# Editing a nanobody against a Nitrososphaerota phosphoesterase

The target was a phosphoesterase from Nitrososphaerota.

Target sequence: MKIGIISDTHDDIENVQEAIQIFNKNKVDYVIHAGDYVFPGIIKEFKNLNAKLIGVLGNNDGEKDGILKSFIEIDGEFKGDLGEIEIDGIKFGIYHGTNSRIKEIICRSQKYDILICGHTHKKEPQNSGTIKNNKETVILNPGSAHRKSVSISRSFEDTGQIILINTENKTYEFAYLSK

Starting nanobody, numbered sequentially rather than by an antibody scheme: DVQLVESGGGLVQAGGSLRLSCAASGFTFSSNVMYWGRQAPGKGREWVSGISSDGDLKAYASSVKGRFTISRDNAKNTLYLQMNNLKPEDTALYYCVKRGTPTVKGSRGPRAYDYWGQGTQVTVSS

Co-folded model of the target and the binder:
Amino acid sequence: MKIGIISDTHDDIENVQEAIQIFNKNKVDYVIHAGDYVFPGIIKEFKNLNAKLIGVLGNNDGEKDGILKSFIEIDGEFKGDLGEIEIDGIKFGIYHGTNSRIKEIICRSQKYDILICGHTHKKEPQNSGTIKNNKETVILNPGSAHRKSVSISRSFEDTGQIILINTENKTYEFAYLSK
Amino acid sequence: DVQLVESGGGLVQAGGSLRLSCAASGFTFSSNVMYWGRQAPGKGREWVSGISSDGDLKAYASSVKGRFTISRDNAKNTLYLQMNNLKPEDTALYYCVKRGTPTVKGSRGPRAYDYWGQGTQVTVSS
């Protein structure tokens, strides 16, 4: 099966629409959103997603009832603060990562093969690779899907990222959203 | 096997109240978001309300917000819908719904994996 990973979309509608087109082109079976939609309206863009959207809350998700309502309206699967799902024999935990001690405890439990996170807006790991069969929980963080605004000392070139997972060959790859 | 058994429907005059129940089995109820849906005669299925697995978050269709209250008892594996100030347009077959997660490649698309009970009839007379 193929699984799309997206997180920290905030209000970047253009990047969300591009991510959906990449997911549909790759014929993913699921898309996991690790939180920080910020506005329920971003979730409605996923009505054009062919795959099932699965999501958890992030730390900036203040309109939580509205987020639940939006997930219902697109036939998505809302998991609250901590999601669990098994796909193709692989156990996924889904936690935004708001509390680093909680993230560490979940990871040390080794309950999951893969822990999907967001929050930091930083890729984890830094490069595409393979999921090793060593029983240790692997953390996958796509970074943010939204474009980061330029500050005085920062480049505008951070265009946002997603992950594509292939469960058949146990690979994950980063895909970059356009400028 | 997932089983969802609705009860509590009936005939009621407009302005009246009913409380629906859904007994759930065959899955871990306390780990699942649960929903009520309905189907009026000659119409498609529509969502009515949803509730998070711990019961803290609730959502309602605009047509029922303020009149209907969803709740759950995870110790009893039971979902509830309190319906107040019923209107003739609320007449429908009411369903308890669990979202499914596809485990088979090619089983894509919305609602293809949802589990629906047999439903309980609510009829509201004018």
């Amino acid at each position: 099966m193929k699984i799309g990973i997206i997180s920290d979309t905030h209000d970047d509608i253009e990047n969300v629409q591009e991510a959906i087109q990449i997911f549909n082109k790759n014929k993913v079976d699921y898309v996991i959103h690790a939180g920080d939609y910020v506005f329920p309206g971003i979730i409605k863009e996923f009505k054009n997603l062919n795959a099932k959207l699965i999501g958890v809350l992030g730390n900036n998700d203040g309109e939580k009832d509205g987020i639940l309502k939006s997930f219902i309206e697109i036939d998505g699967e809302f998991k609250g603060d901590l999601g669990e799902i098994e796909i193709d024999g692989i156990k996924f935990g889904i936690y935004h990562g708001t509390n680093s001690r909680i993230k560490e405890i979940i990871c040390r439990s080794q309950k999951y093969d893969i822990l999907i996170c967001g929050h930091t807006h930083k890729k984890e790991p830094q490069n595409s690779g393979t999921i090793k069969n060593n029983k240790e929980t692997v953390i996958l963080n796509p970074g943010s899907a939204h474009r980061k605004s330029v500050s005085i000392s920062r480049s505008f070139e951070d265009t946002g990222q997603i992950i594509l997972i292939n469960t058949e060959n146990k690979t994950y790859e980063f895909a970059y959203l356009s400028k | 096997d997932v089983q969802l058994v609705e009860s509590g429907g009936g005939l009621v005059q407009a302005g009246g109240s009913l409380r629906l129940s859904c007994a759930a089995s065959g899955f871990t109820f306390s780990s699942n978001v649960m929903y009520w849906g309905r189907q009026a005669p000659g119409k498609g299925r529509e969502w009515v309300s949803g509730i998070s697995s711990d019961g803290d978050l609730k959502a309602y269709a605009s047509s029922v917000k303020g009149r209907f209250t969803i709740s759950r008892d995870n110790a009893k594996n039971t979902l509830y819908l309190q319906m107040n100030n019923l209107k003739p347009e609320d007449t429908a077959l009411y369903y308890c719904v669990k979202r499914g997660t596809p485990t088979v490649k090619g089983s894509r698309g919305p609602r293809a994996y949802d589990y629906w009970g047999q439903g309980t009839q609510v009829t509201v007379s004018s």

Every structure here was predicted, and every binding outcome was computed from the modelled interface rather than measured.

## K105->S/S107->P/A112->D

The first variant changed three residues in the binder's CDR3. K105 only grazed target M1, while S107 and A112 had no stable contact with the target.

The computed result was about the same binding as the starting design, which remained the running best. S105 still grazed M1, and P107 and D112 made no lasting contact. These side chains probably contributed too little to the interface for the changes to matter.

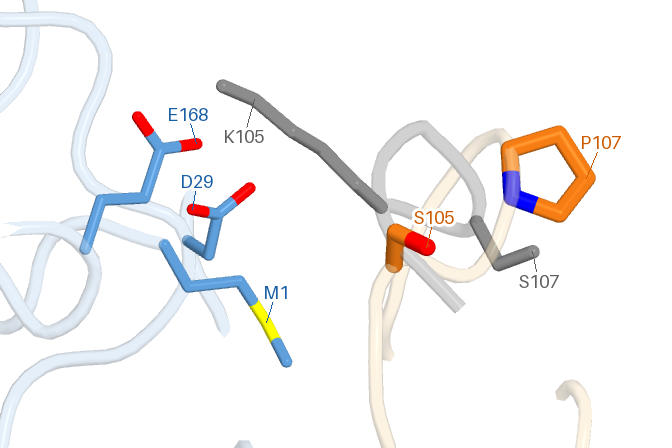
K105->S and S107->P with target M1, D29 and E168, showing old side chains in gray, new ones in orange and target residues in blue. In every panel, a dashed line is a polar contact in that particular model; the text counts only contacts that most of the models share.

## S52->Y

Binder S52, in CDR2, made only slight contact with target L68. This edit replaced it with a large aromatic residue.

The predicted effect on binding was strongly unfavorable, and the edit was dropped. The variant could not be placed reliably on the target, so its contacts were unknown. A lightly touching residue may still have little room around it, and tyrosine perhaps did not fit.

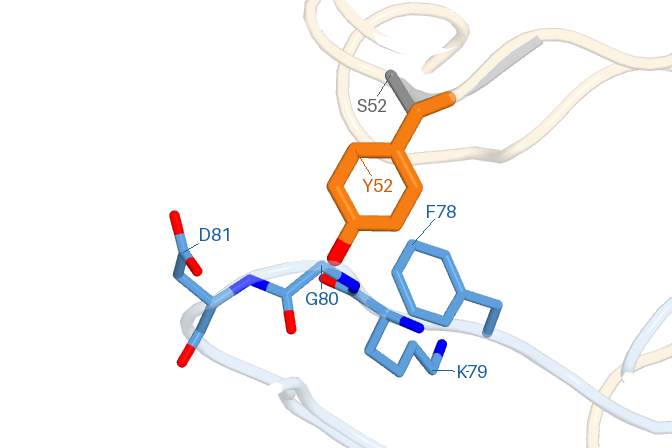
S52->Y overlaid on the earlier design's pose, with target F78, K79, G80 and D81.

## R108->Q/P110->H/R111->Y

In CDR3, R108 lay against target K27, hydrogen-bonded to its backbone and formed a salt bridge with D29. P110 and R111 both rested on target D75, with R111 adding a salt bridge.

Next to the running best, this variant was predicted to bind far worse, and it was discarded. No dependable pose emerged. Losing two positive charges opposite aspartates, along with a proline that restrained the loop, could explain the result, but the effects could not be separated.

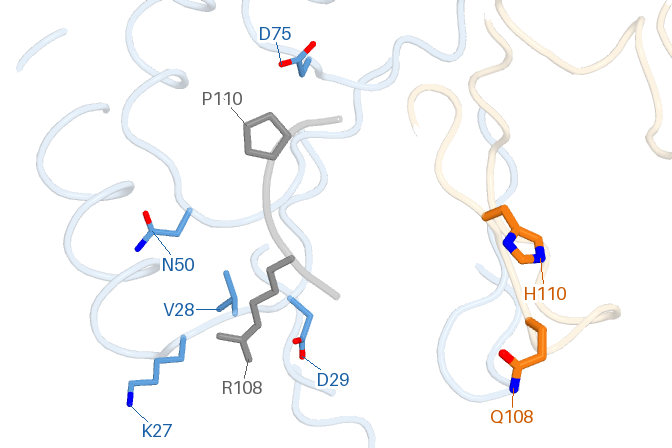
R108->Q and P110->H overlaid on the earlier design's pose, with target K27, D29, N50 and D75.

## S52->P

Here binder S52, with its light touch on target L68, became proline.

The modelled consequence was greatly weakened binding, so serine stayed. The complex was too uncertain to show new contacts. Proline is compact, but it restricts the backbone and lacks both the amide hydrogen and the hydroxyl of serine. Taken with the tyrosine result, this suggested that CDR2 needed a small residue here that left its shape undisturbed.

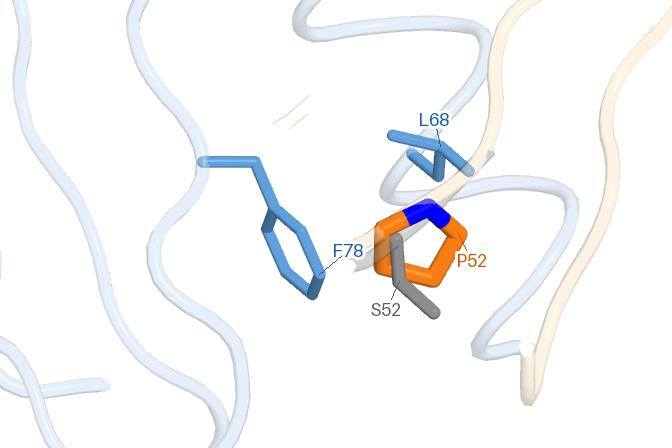
S52->P overlaid on the earlier design's pose, with target L68 and F78.

## G50->N/R99->V/G106->Y

Binder G50, in CDR2, brushed target L68 and I72. In CDR3, R99 formed a salt bridge with target D75 and a hydrogen bond to the backbone of I72, while G106 grazed D29.

Computed binding was far weaker, and none of the edits was kept. The variant had no well-defined pose. Valine could make neither of the arginine's polar interactions, and replacing two glycines may have added crowding or backbone strain.

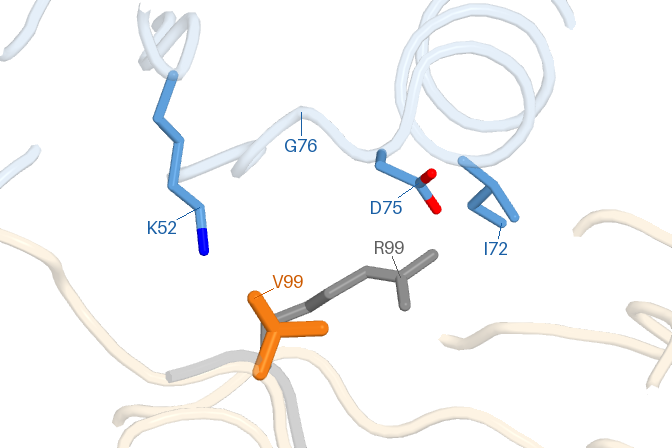
R99->V overlaid on the earlier design's pose, with target K52, I72, D75 and G76.

## G50->S/R99->Y/G109->A

This variant again changed binder G50, beside target L68 and I72, and R99, the partner of target D75 and the I72 backbone. It also replaced G109 in CDR3, which lightly touched target N50.

The effect on binding was predicted to be highly unfavorable, leaving the running best unchanged. Again the binder's placement was uncertain. The glycine replacements were modest and tyrosine could still donate a hydrogen bond, but the positive charge at 99 was gone. That loss was one possible cause among the three edits.

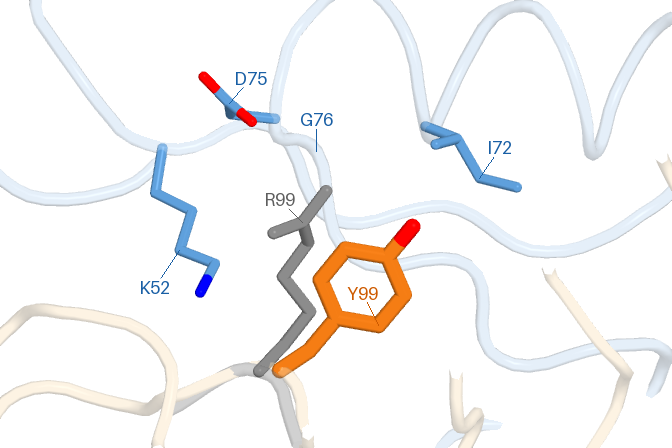
R99->Y overlaid on the earlier design's pose, with target K52, I72, D75 and G76.

## L57->D

Binder L57, in CDR2, packed against target K64 and F78. The edit exchanged it for a short, acidic side chain.

Compared with the running best, the variant was expected to bind much worse, and it was set aside. It gave no trustworthy pose. Although aspartate might seem a natural partner for K64, leucine probably used the hydrocarbon part of that lysine and the ring of F78. A carboxylate is costly to bury against such a surface.

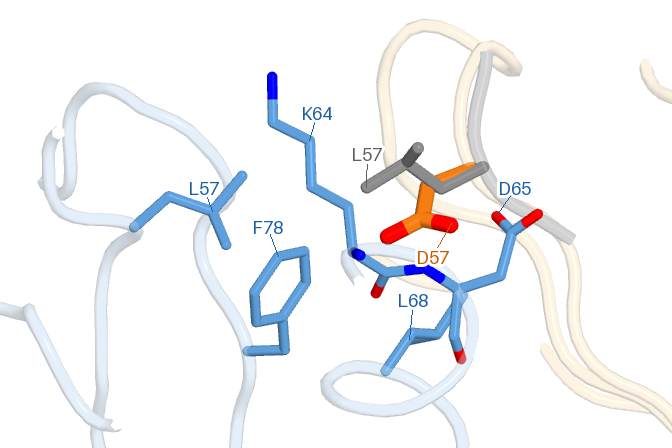
Binder L57->D overlaid on the earlier design's pose, with target L57, K64, D65, L68 and F78.

## T101->D

In CDR3, T101 rested against I85 on a strand of the target.

The predicted consequence of aspartate here was weakened binding, a plain loss though smaller than the preceding ones. Threonine was retained. The pose was unreliable, but the edit plausibly hurt by replacing a partly nonpolar, strand-favoring residue with a charged one next to isoleucine.

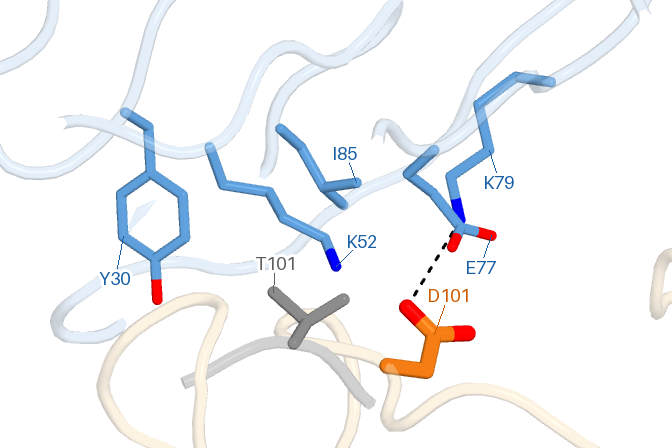
T101->D with target Y30, K52, E77, K79 and I85.

## R99->F

This time binder R99, which bonded to target D75 and the backbone of I72, was changed alone.

Phenylalanine gave far weaker computed binding and was not adopted. No convincing complex formed in the prediction. Removing this arginine was therefore sufficient for a large loss, with the glycines intact. Together with the valine and tyrosine variants, it suggested that the site favored a positive, flexible side chain.

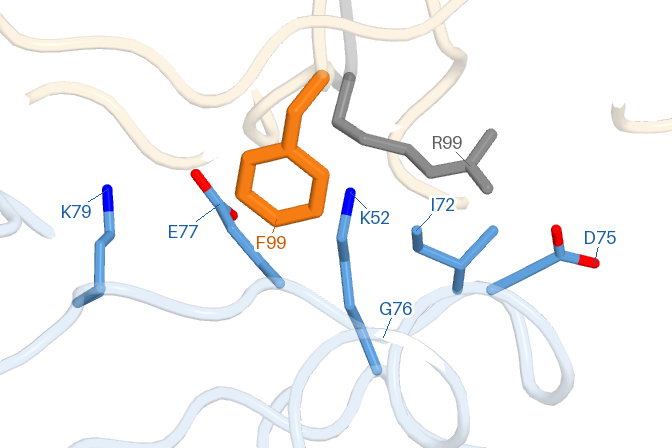
R99->F overlaid on the earlier design's pose, with target K52, I72, D75, G76, E77 and K79.

## R99->K

This edit put lysine in place of the same CDR3 arginine, with its salt bridge to target D75 and hydrogen bond to the I72 backbone.

The predicted effect on binding was favorable, and the variant became the running best. K99 kept the salt bridge but lost the hydrogen bond. Charge thus appeared to matter more than that bond. The contacts did not explain why lysine surpassed arginine, though its slimmer tip may have fitted more easily.

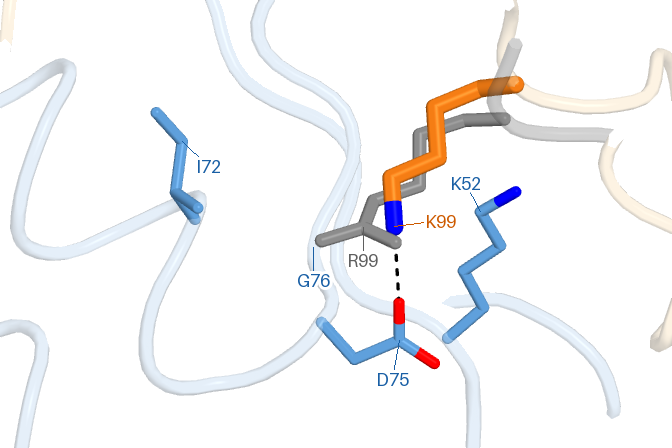
R99->K with target K52, I72, D75 and G76.

## P102->I/A112->N

Both edits lay in CDR3, where P102 packed against target Y30 and A112 had no persistent target contact.

Next to the running best, this variant was predicted to bind better, and both edits were carried forward with K99. Neither I102 nor N112 touched the target consistently, so direct contacts did not account for the gain. Removing proline may have let the loop settle differently, but neither edit was tested alone.

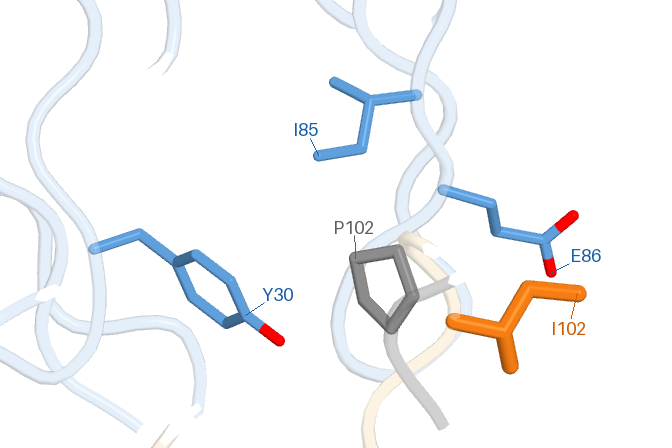
P102->I with target Y30, I85 and E86.

## S52->K/L57->Y/G100->P

In the binder's CDR2, S52 grazed target L68 and L57 lay against K64 and F78. In CDR3, G100 just reached target E77.

The computed consequence was severely weakened binding, and the running best stood. The new residues could not be located with confidence. Lysine was another poor result for a replacement at 52, consistent with limited room there. However, the rigid ring at 57 or the backbone restriction at 100 could also have been responsible.

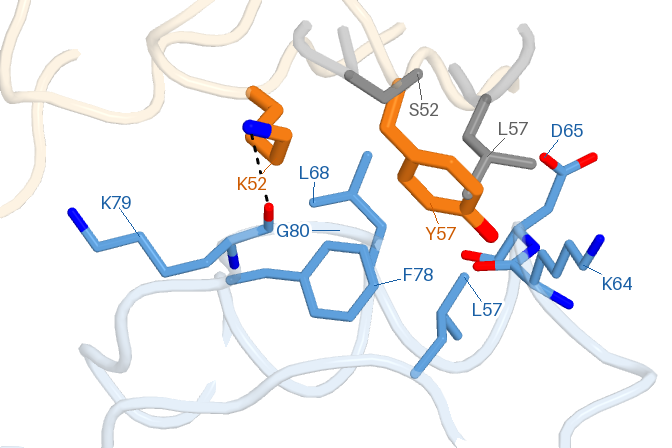
Binder L57->Y and S52->K with target L57, K64, D65, L68, F78, K79 and G80.

## L57->M/T103->I/R108->N

Binder L57 contacted target K64 and F78, while T103, in CDR3, only skimmed target M1, E86 and D88. By this stage R108 no longer had a stable target contact.

Computed binding was tighter, and all three edits joined the running best. M57 kept K64 and F78 and also reached L68 and the target's own L57. I103 nestled against target M1, Y30, I85 and I87, and its backbone hydrogen-bonded with those of E86 and D88. N108 remained without a steady partner.

Elsewhere, binder T101 gained a backbone-to-backbone hydrogen bond with target E86, and P110 packed against target D29. Binder D114 no longer sat close to the like charge of target D75.

Isoleucine is nonpolar and favors an extended backbone, so it may have filled a hydrophobic patch while helping CDR3 pair with the target's strand. Flexible methionine likewise seemed suited to its nonpolar surroundings. Because the edits came together, the gain could not be assigned to one.

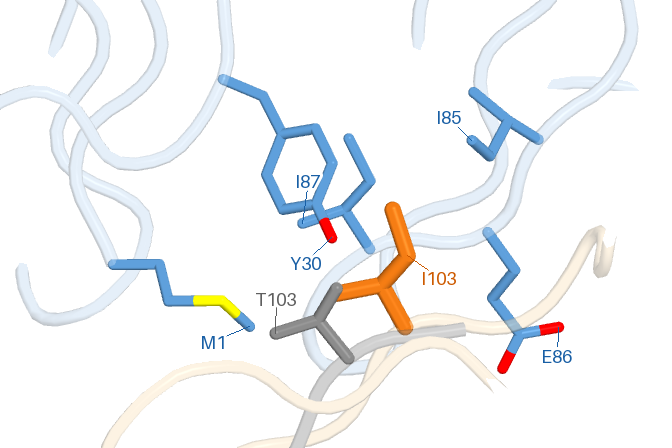
T103->I with target M1, Y30, I85, E86 and I87.

## V33->F

Binder V33, in CDR1, packed against target F78 and K79. The edit substituted a larger, aromatic side chain.

Its modelled effect on binding was favorable, making this variant the running best. F33 kept both contacts and extended to target L68 and G80, while M57 gave up its contact with L68. The ring probably covered nonpolar surface between the target's helix and loop that valine was too short to reach.

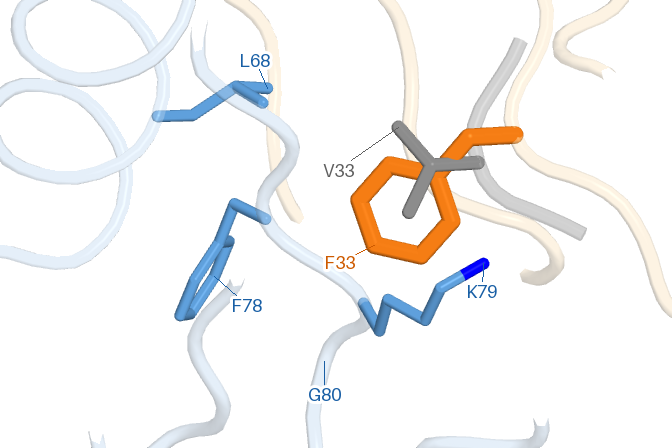
V33->F with target L68, F78, K79 and G80.

## F33->H

Binder F33 now spanned target L68, F78, K79 and G80. Histidine offered a smaller, more polar ring.

Against the running best, the variant was predicted to bind far worse, so F33 stayed. H33 retained only the F78 contact. Binder M57 touched target L57 and binder N112 hydrogen-bonded to target E77, but these additions did not compensate. The site seemed to need hydrophobic coverage that histidine could not supply.

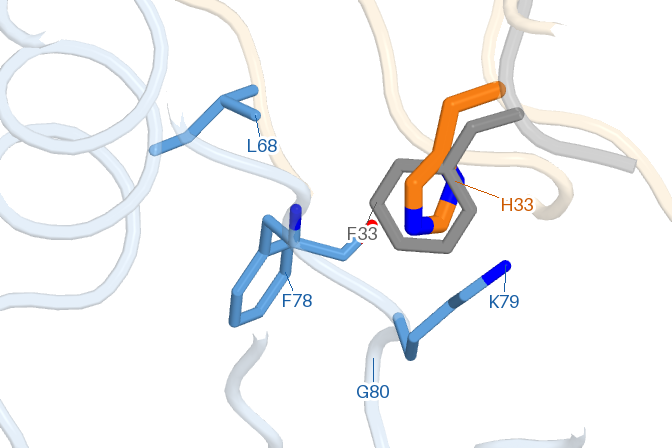
F33->H with target L68, F78, K79 and G80.

## F33->W/T101->R

This variant enlarged the ring at binder position 33, which lay on target L68, F78, K79 and G80. It also replaced T101, whose backbone paired with that of target E86.

The expected consequence was much weaker binding, and both edits were rejected. The pose was too uncertain to interpret. Tryptophan may have crowded its site, or arginine may have disturbed the strand pairing. The earlier aspartate result also fitted a dislike of charge at 101.

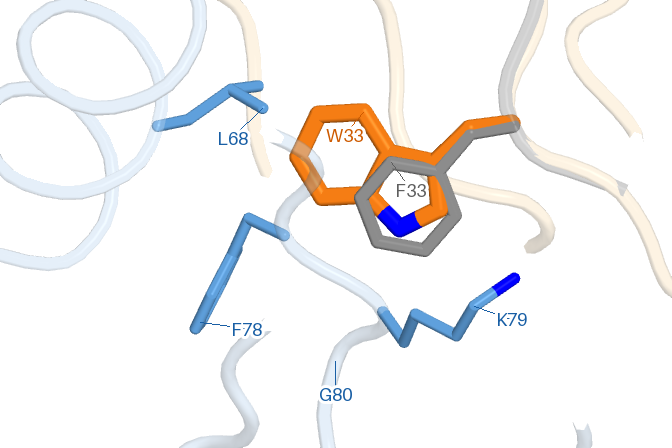
F33->W overlaid on the earlier design's pose, with target L68, F78, K79 and G80.

## F33->W

Here tryptophan alone replaced binder F33 over target L68, F78, K79 and G80, with T101 left in place.

Computed binding was far weaker, and the running best was kept. W33 touched the same target residues as phenylalanine, but the CDR3 contacts shifted. Binder K99 lost its packing on target E77, T101 lost its backbone bond to E86, and I103 lost M1. Binder I102 instead packed on target E77 and I85 and took over the backbone bond to E86.

The larger ring may have displaced the binder enough to upset the strand pairing. Keeping the same local contacts did not guarantee the same fit across the interface.

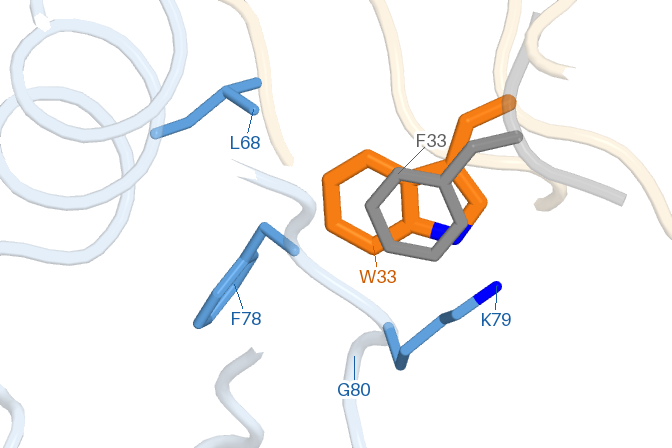
F33->W with target L68, F78, K79 and G80.

## The final design and what this target wants

The best design overall carried V33->F/L57->M/R99->K/P102->I/T103->I/R108->N/A112->N. It was predicted to bind far better than the start, with a confidently modelled interface.

Final sequence: DVQLVESGGGLVQAGGSLRLSCAASGFTFSSNFMYWGRQAPGKGREWVSGISSDGDMKAYASSVKGRFTISRDNAKNTLYLQMNNLKPEDTALYYCVKKGTIIVKGSNGPRNYDYWGQGTQVTVSS

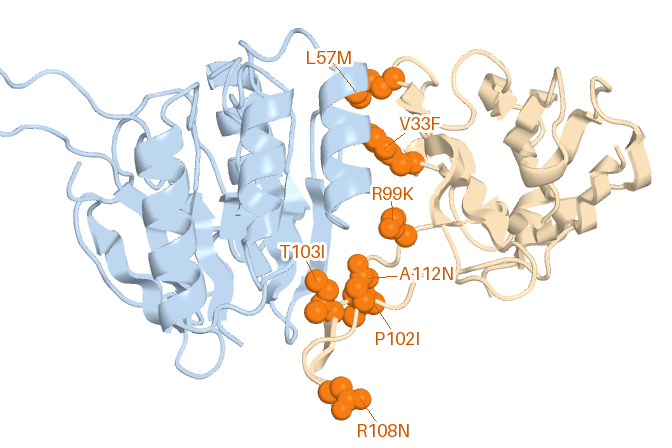
The final complex, with the target in pale blue, the binder in pale orange and the side chains that differ from the start as orange spheres.

The predictions favored nonpolar coverage of the target's surface around L68 and F78. Binder position 33 did best with phenylalanine: valine covered less, histidine was probably too polar and tryptophan too large. Position 57 suited leucine or methionine against target K64 and F78. Nearby, the unedited binder residues Y35, W47 and A59 together covered target L68, K69, I72 and E73. Binder K58 made a backbone hydrogen bond with target D65, and S62 hydrogen-bonded to target K69.

They also favored a CDR3 running along the target's I85 to D88 stretch. Binder T101 and I103 supplied backbone hydrogen bonds, with the hydrophobic I103 side chain against target M1, Y30, I85 and I87. Binder P110 added packing on target M1, D29 and Y30.

At binder position 99, the predictions preferred lysine, then arginine, to any uncharged residue tried. In the final model, however, K99 packed against target E77 and sat near the like-charged K52, without its earlier D75 salt bridge, so the reason for this preference remained uncertain.

The changes to avoid, as far as the predictions went, were aspartate at binder position 57 or 101, loss of the positive charge at 99, and a bulky residue or proline in place of S52. Variants replacing G50, G100, G106 or G109 also fared poorly, though always alongside other edits.